User: What surface does this nanobody cover on its target, a SirA family protein from Azospirillum?

Target: MSDHPLDTKGLQCPLPVLRARKAMKAIAVGDTLTVEATDPGSRKDFPAFCDATGNRLLSVEEVGGVLRFVIERLV

Starting nanobody: QVQLVESGGGLVQSGDSLRLSCTASGRTISIDLMGWYRQAPGKRRELVADIISDVPEDYADSVKGRFTISRDNTKDTVYLQMNSLKPEDTAVYYCNAETAAGFLDYWGKGTQVTVSS

Computed backbone of the complex, before any changes:
């Protein structure tokens, strides 16, 4: 299991989720993707993305206006 | 439901060019990202190039300067111009499309590209 960073700070909907979907293709099942985002819509979009795609949202944090999502690839 | 249809593959010699095309049909939602992946026997599928709207997003390092991705958004068609082909480019090339609405991920059936030395 490896963690893979993805920086989407400064990007607006729909770019963060598009790039997350792409990045998920490049990692192995069981790996994690750690996404940083600043678009407020990401709070809704990433849980919905995980639910729709069958992947697991492990954590959500916010520090200094930066949202951080940790997503485990299950499929 | 979206179907992706690839064309343009074939058998060519080293140094030749090919142009792949992929058209999305049957769509009911906007396609935001289109691209090409390839898979050689015994290897994992790898990104070759992708494009968001009409602006290229990424290229694999091994194809930079040789391959060019472009997209005609009015036809939902993505193209891959492959120049200076090498035997290591031999693979099945798959068209991919992503939608932001519904977080959908579509794949074509693939088109074989074979480059002989």

Expert: It covers a mostly helical face. The target's Arg19, Arg21, Lys22 and Lys25 form a basic stretch, beside nonpolar Pro14, Leu15, Val17, Leu18, Ala48, Phe49 and Ala52. All structures and changes in binding here come from computation, not experiment. Numbering is sequential along each chain, rather than by an antibody scheme. Each mutant alters the parent, the best nanobody so far.

User: What happens with aspartate 32 to tyrosine, threonine 99 to lysine and aspartate 105 to phenylalanine?

Expert: Predicted affinity is far lower, with no reliable pose. Phe105 cannot keep the salt bridges from CDR3 to the target's Arg21 and Lys25, and Lys99 adds positive charge near a basic surface. Either could contribute.

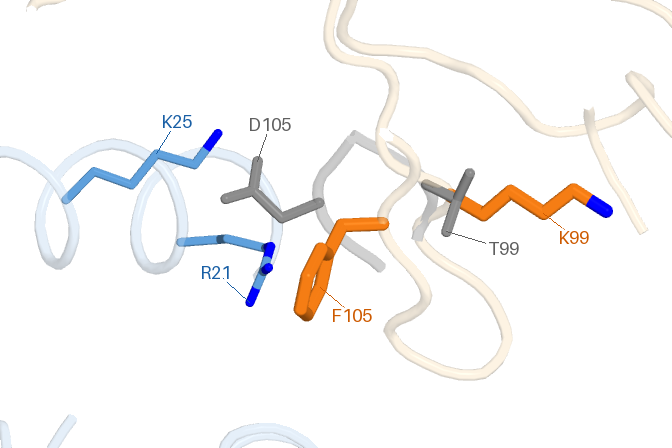
Aspartate 105 to phenylalanine and threonine 99 to lysine near target Arg21 and Lys25, with old side chains gray, new ones orange and target residues blue. Here and below, any dashes link polar atoms that lie close in one sampled model; the description keeps to bonds found in a majority of the models.

User: And glutamate 57 to asparagine, phenylalanine 103 to lysine and aspartate 105 to proline?

Expert: This mutant ranks far lower and cannot be placed confidently. In the parent, Glu57 in CDR2 pairs with target Arg19, while Phe103 in CDR3 rests against target Val17, Ala48, Phe49 and Ala52. Lysine probably suits that nonpolar patch poorly, and two acids disappear too.

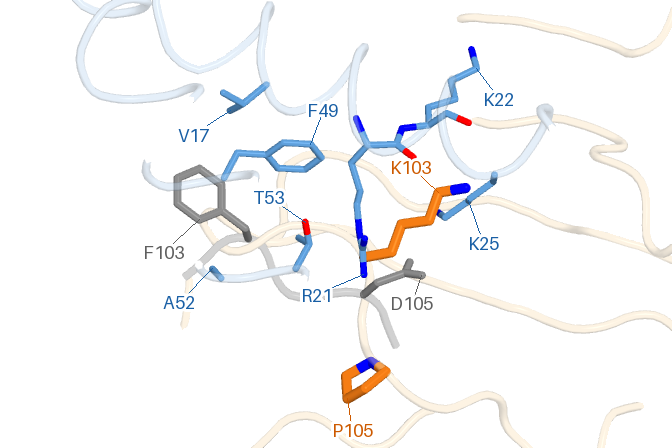
Phenylalanine 103 to lysine and aspartate 105 to proline, overlaid on the parent's pose near target Val17, Arg21 and Phe49.

User: Aspartate 32 to glycine with glutamate 57 to leucine?

Expert: They are predicted to weaken binding greatly, leaving the pose uncertain. Glycine removes the CDR1 side chain touching target Leu18, and leucine cannot pair with target Arg19.

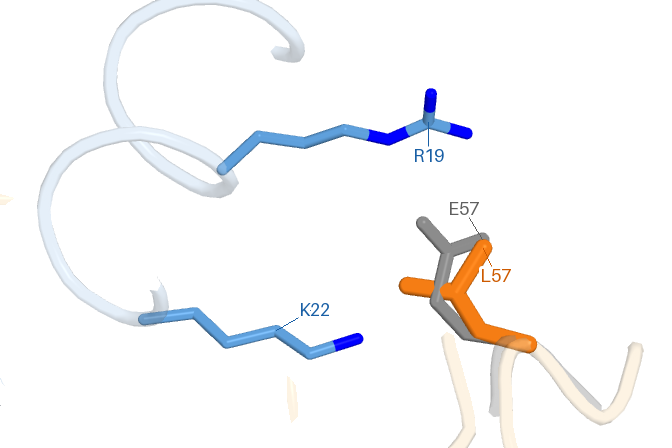
Glutamate 57 to leucine, overlaid on the parent's pose near target Arg19 and Lys22.

User: Threonine 99 to tyrosine and aspartate 105 to tyrosine?

Expert: The modelled interface deteriorates sharply, and no dependable pose emerges. Thr99 only grazes target Leu18, so the lost charge at 105 is a likelier cause, though crowding is possible.

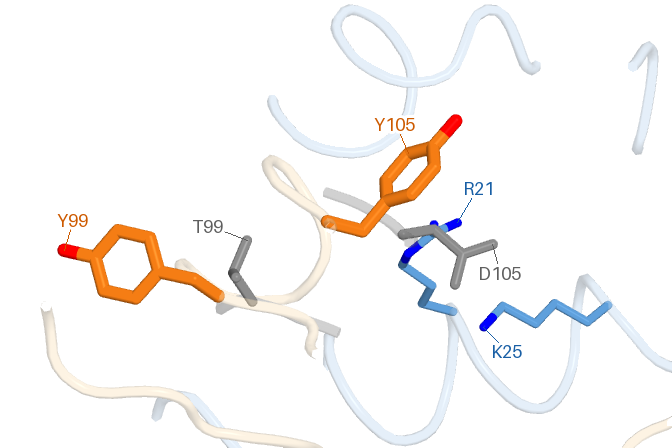
Aspartate 105 and threonine 99, each to tyrosine, near target Arg21 and Lys25.

User: What about asparagine 96 to histidine and phenylalanine 103 to valine?

Expert: The pair is predicted to be very harmful, with placement unresolved. Asn96 hydrogen-bonds to target Lys25 in the parent, and valine may be too short to span the patch under Phe103.

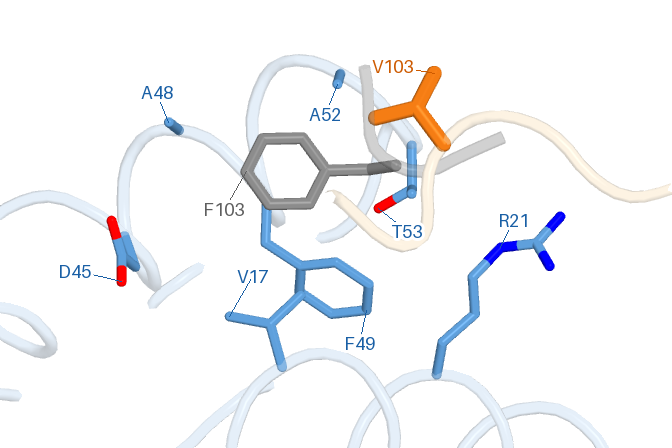
Phenylalanine 103 to valine near target Val17, Ala48, Phe49 and Ala52.

User: Aspartate 32 to glutamate, aspartate 50 to leucine and phenylalanine 103 to proline?

Expert: These rank far lower, without a trustworthy pose. The aromatic ring goes, as does the salt bridge from Asp50 in CDR2 to target Lys22, so their effects cannot be separated.

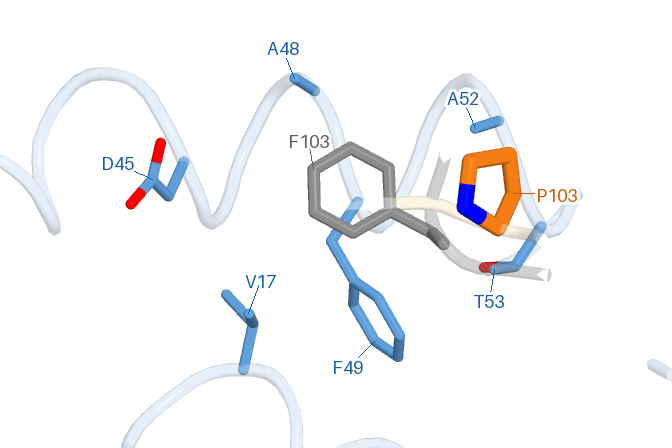
Phenylalanine 103 to proline, overlaid on the parent's pose near target Val17 and Phe49.

User: Aspartate 50 to serine with aspartate 105 to glutamate?

Expert: Predicted affinity is lower. Ser50 only brushes target Lys22, and Glu105 keeps the salt bridge to target Lys25 but loses the one to Arg21. The binder's Glu57 gains a bridge to Lys22, apparently too little compensation.

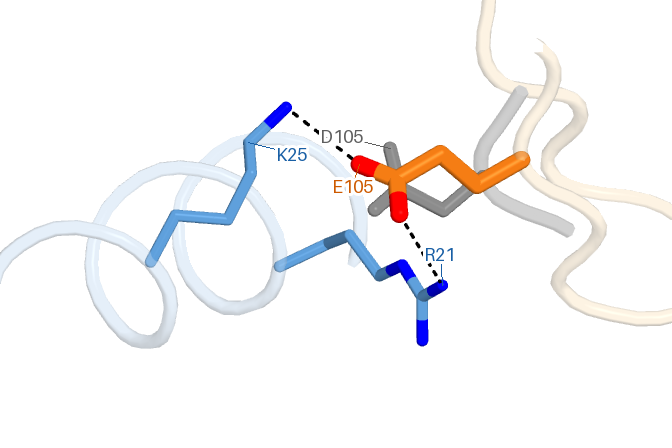
Aspartate 105 to glutamate near target Arg21 and Lys25.

User: Glutamate 57 to lysine and phenylalanine 103 to tryptophan?

Expert: The mutant ranks much lower, and its position is unclear. Lys57 may repel target Arg19, so this does not show whether the larger ring alone would fit.

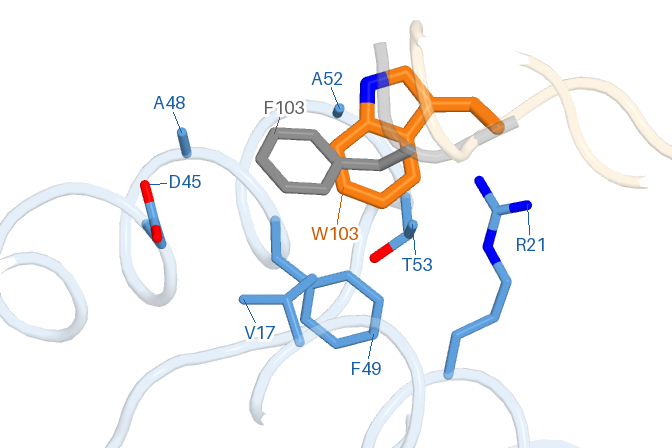
Phenylalanine 103 to tryptophan near target Val17, Ala48 and Phe49.

User: Glutamate 98 to valine, threonine 99 to serine and leucine 104 to alanine?

Expert: This CDR3 trio is predicted to weaken binding and yields no settled pose. The parent's Glu98 touches target Arg21, Lys22 and Lys25, a reach valine may lack. Leu104 has no consistent target contact but could support the loop.

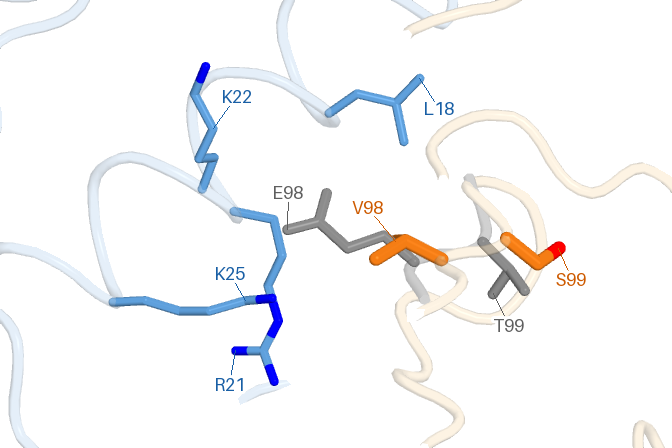
Glutamate 98 to valine and threonine 99 to serine near target Leu18, Arg21 and Lys25.

User: Aspartate 58 to tryptophan and alanine 100 to valine?

Expert: Predicted affinity is much lower, and the pose is doubtful. Tryptophan replaces a CDR2 salt bridge to target Lys22 with bulk, while valine adds branching where Ala100 meets target Pro14. Either might fit badly.

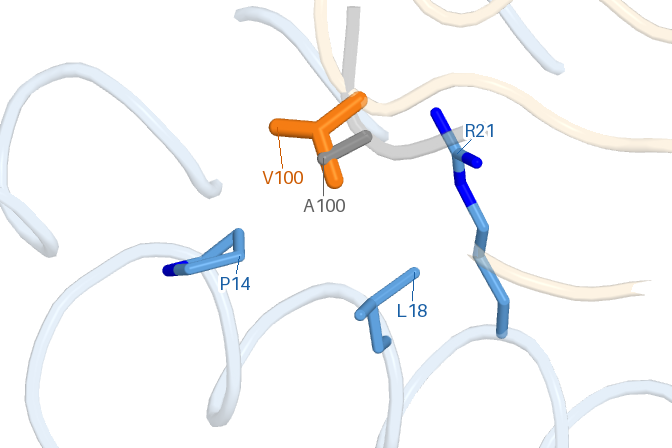
Alanine 100 to valine near target Pro14, Leu18 and Arg21.

User: Glutamate 57 to aspartate with aspartate 58 to arginine?

Expert: The modelled interface deteriorates severely, with no credible placement. The shorter acid may miss target Arg19, and Arg58 may repel target Lys22.

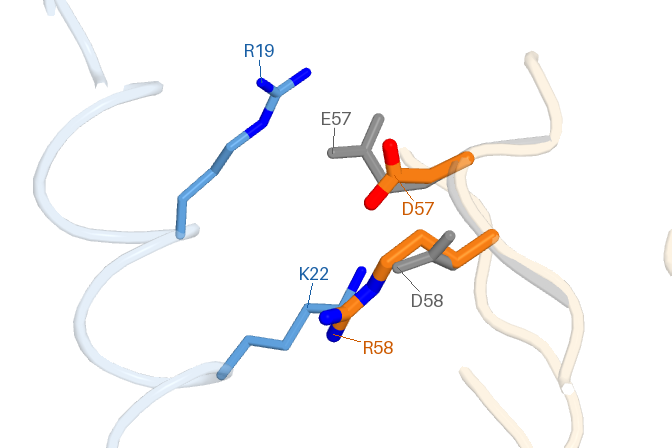
Glutamate 57 to aspartate and aspartate 58 to arginine, overlaid on the parent's pose near target Arg19 and Lys22.

User: Glutamate 98 to glutamine and alanine 100 to tyrosine?

Expert: Together they are predicted to strengthen binding, and this mutant becomes the parent. Tyr100 extends beyond target Pro14 to Cys13 and Asp45, hydrogen-bonding to the latter. Gln98 keeps only its contact with target Arg21. At target Lys25, the binder loses Asn96's hydrogen bond but gains contact through framework Tyr37. The new tyrosine contacts plausibly outweigh the losses, though neither mutation is tested alone.

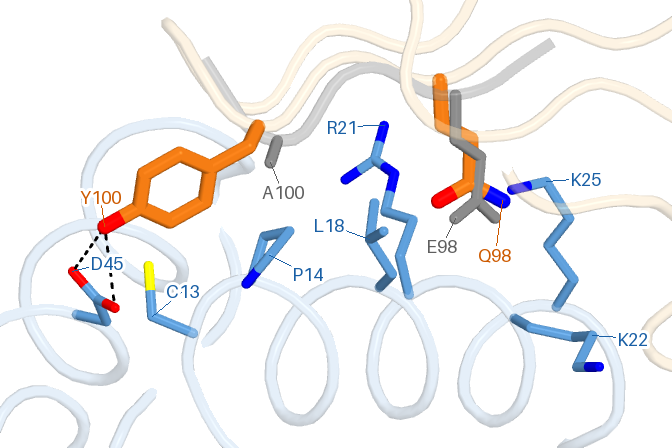
Glutamate 98 to glutamine and alanine 100 to tyrosine near target Cys13, Pro14, Arg21 and Asp45.

User: Glutamate 57 to tyrosine, phenylalanine 103 to isoleucine and aspartate 105 to glutamate?

Expert: They rank far below the new parent, with no convincing pose. Tyr57 cannot form the salt bridge to target Arg19, and isoleucine may cover the nonpolar patch less well than a ring.

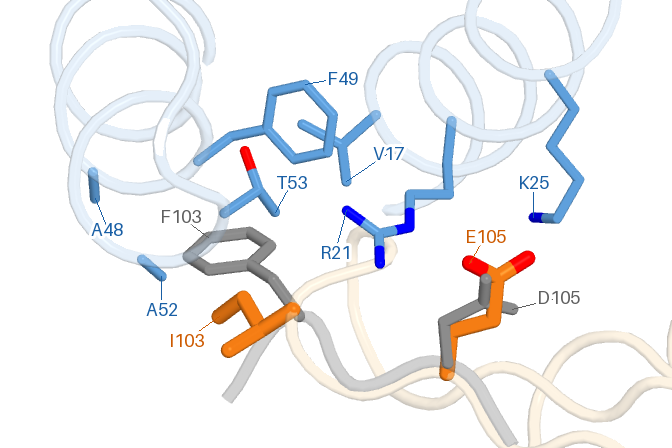
Phenylalanine 103 to isoleucine and aspartate 105 to glutamate, overlaid on the parent's pose near target Val17, Arg21 and Lys25.

User: Glycine 102 to methionine and phenylalanine 103 to histidine?

Expert: These are predicted to be very harmful. Met102, like glycine, only skims target Ala52. His103 retains target Ala48, Phe49 and Ala52 but loses Val17, suggesting that a smaller, polar ring serves this patch poorly.

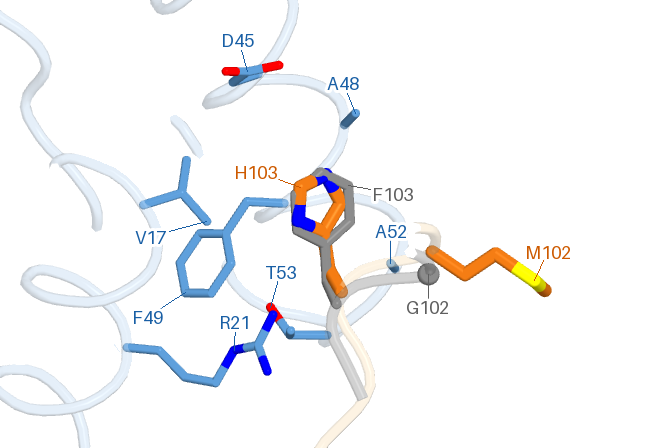
Phenylalanine 103 to histidine and glycine 102 to methionine near target Val17, Phe49 and Ala52.

User: Aspartate 32 to isoleucine, glutamate 57 to tyrosine and aspartate 105 to asparagine?

Expert: Predicted affinity is far lower, and the arrangement is unresolved. Three acids go at once, two of them paired with the target's basic stretch, which probably costs electrostatic attraction.

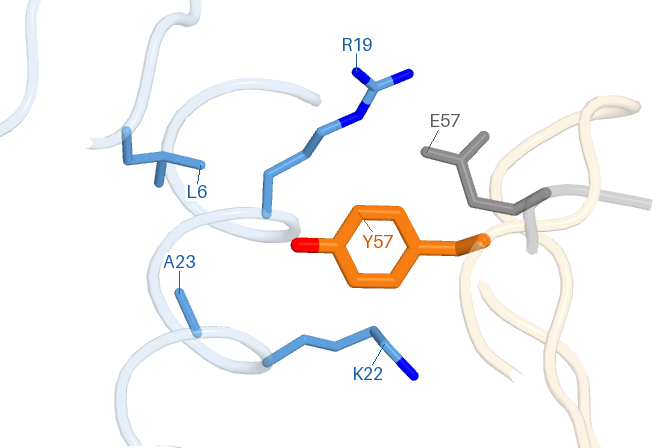
Glutamate 57 to tyrosine near target Arg19 and Lys22.

User: Aspartate 58 to serine, glutamine 98 to methionine and glycine 102 to arginine?

Expert: The modelled interface improves, making this the parent. Met98 adds target Leu18 to its Arg21 contact, as suits a flexible nonpolar chain. Ser58 hydrogen-bonds to target Lys22 in place of the salt bridge, and Arg102 makes no lasting contact. The binder's Tyr100 also gains target Val17, while Phe103 trades target Ala52 for Arg21. Closer CDR3 packing may explain the gain, but no mutation is isolated.

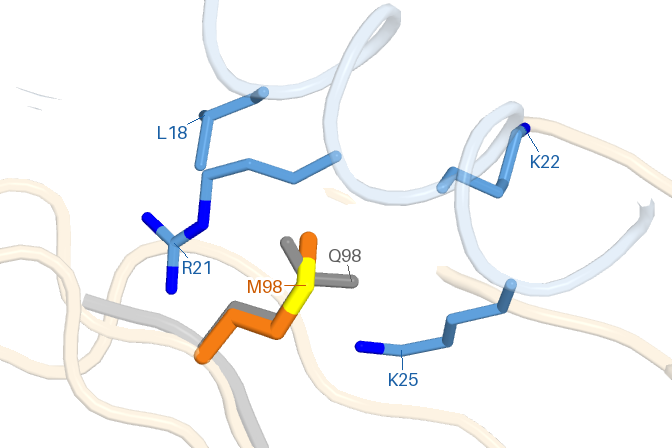
Glutamine 98 to methionine near target Leu18, Arg21, Lys22 and Lys25.

User: Phenylalanine 103 to methionine and leucine 104 to isoleucine?

Expert: This mutant ranks far lower. Met103 reaches target Ala52 and gains a backbone hydrogen bond to Arg21, but no longer lies against Val17 or Arg21. Ile104 loses its own backbone bond to Arg21, and the binder's Glu57 loses a bridge to target Lys22. Missing Val17, as with histidine, may matter.

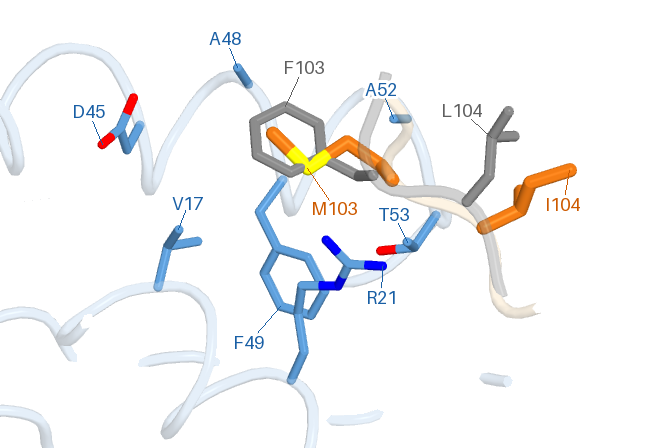
Phenylalanine 103 to methionine and leucine 104 to isoleucine near target Val17, Arg21 and Phe49.

User: Which design is best overall?

Expert: The one carrying Ser58, Met98, Tyr100 and Arg102. It ranks far higher than the start, with a moderately confident predicted interface.

Final nanobody: QVQLVESGGGLVQSGDSLRLSCTASGRTISIDLMGWYRQAPGKRRELVADIISDVPESYADSVKGRFTISRDNTKDTVYLQMNSLKPEDTAVYYCNAMTYARFLDYWGKGTQVTVSS

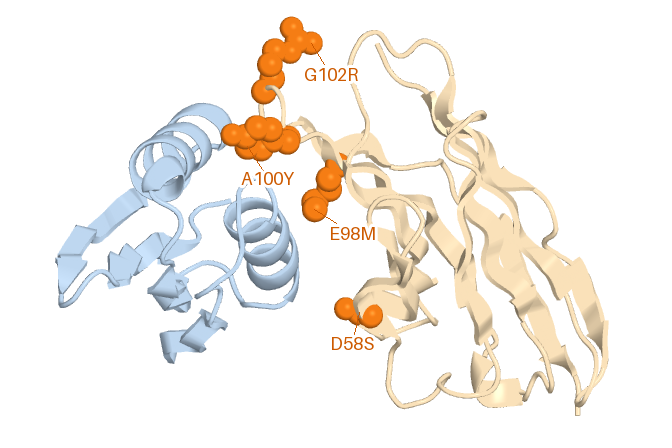
The final complex, with target pale blue, binder pale orange and side chains that differ from the start as orange spheres.

User: What does this target want from a binder?

Expert: The predictions favor nonpolar CDR3 packing flanked by acids. On the binder, that means phenylalanine at 103 against target Val17, Ala48 and Phe49, tyrosine at 100 reaching Pro14 and Asp45, and methionine at 98 across Leu18 and Arg21. The binder's Asp50, Glu57 and Asp105 pair with target Arg19, Lys22 and Lys25, while a small polar side chain suffices at 58. Asp32, Ile52, Tyr37 and Trp107 supply further binder contacts.

The predictions disfavor replacing Phe103, altering those three acids, or placing positive charges opposite target Arg19 and Lys22. Every mutant combines mutations, so these preferences remain inferences.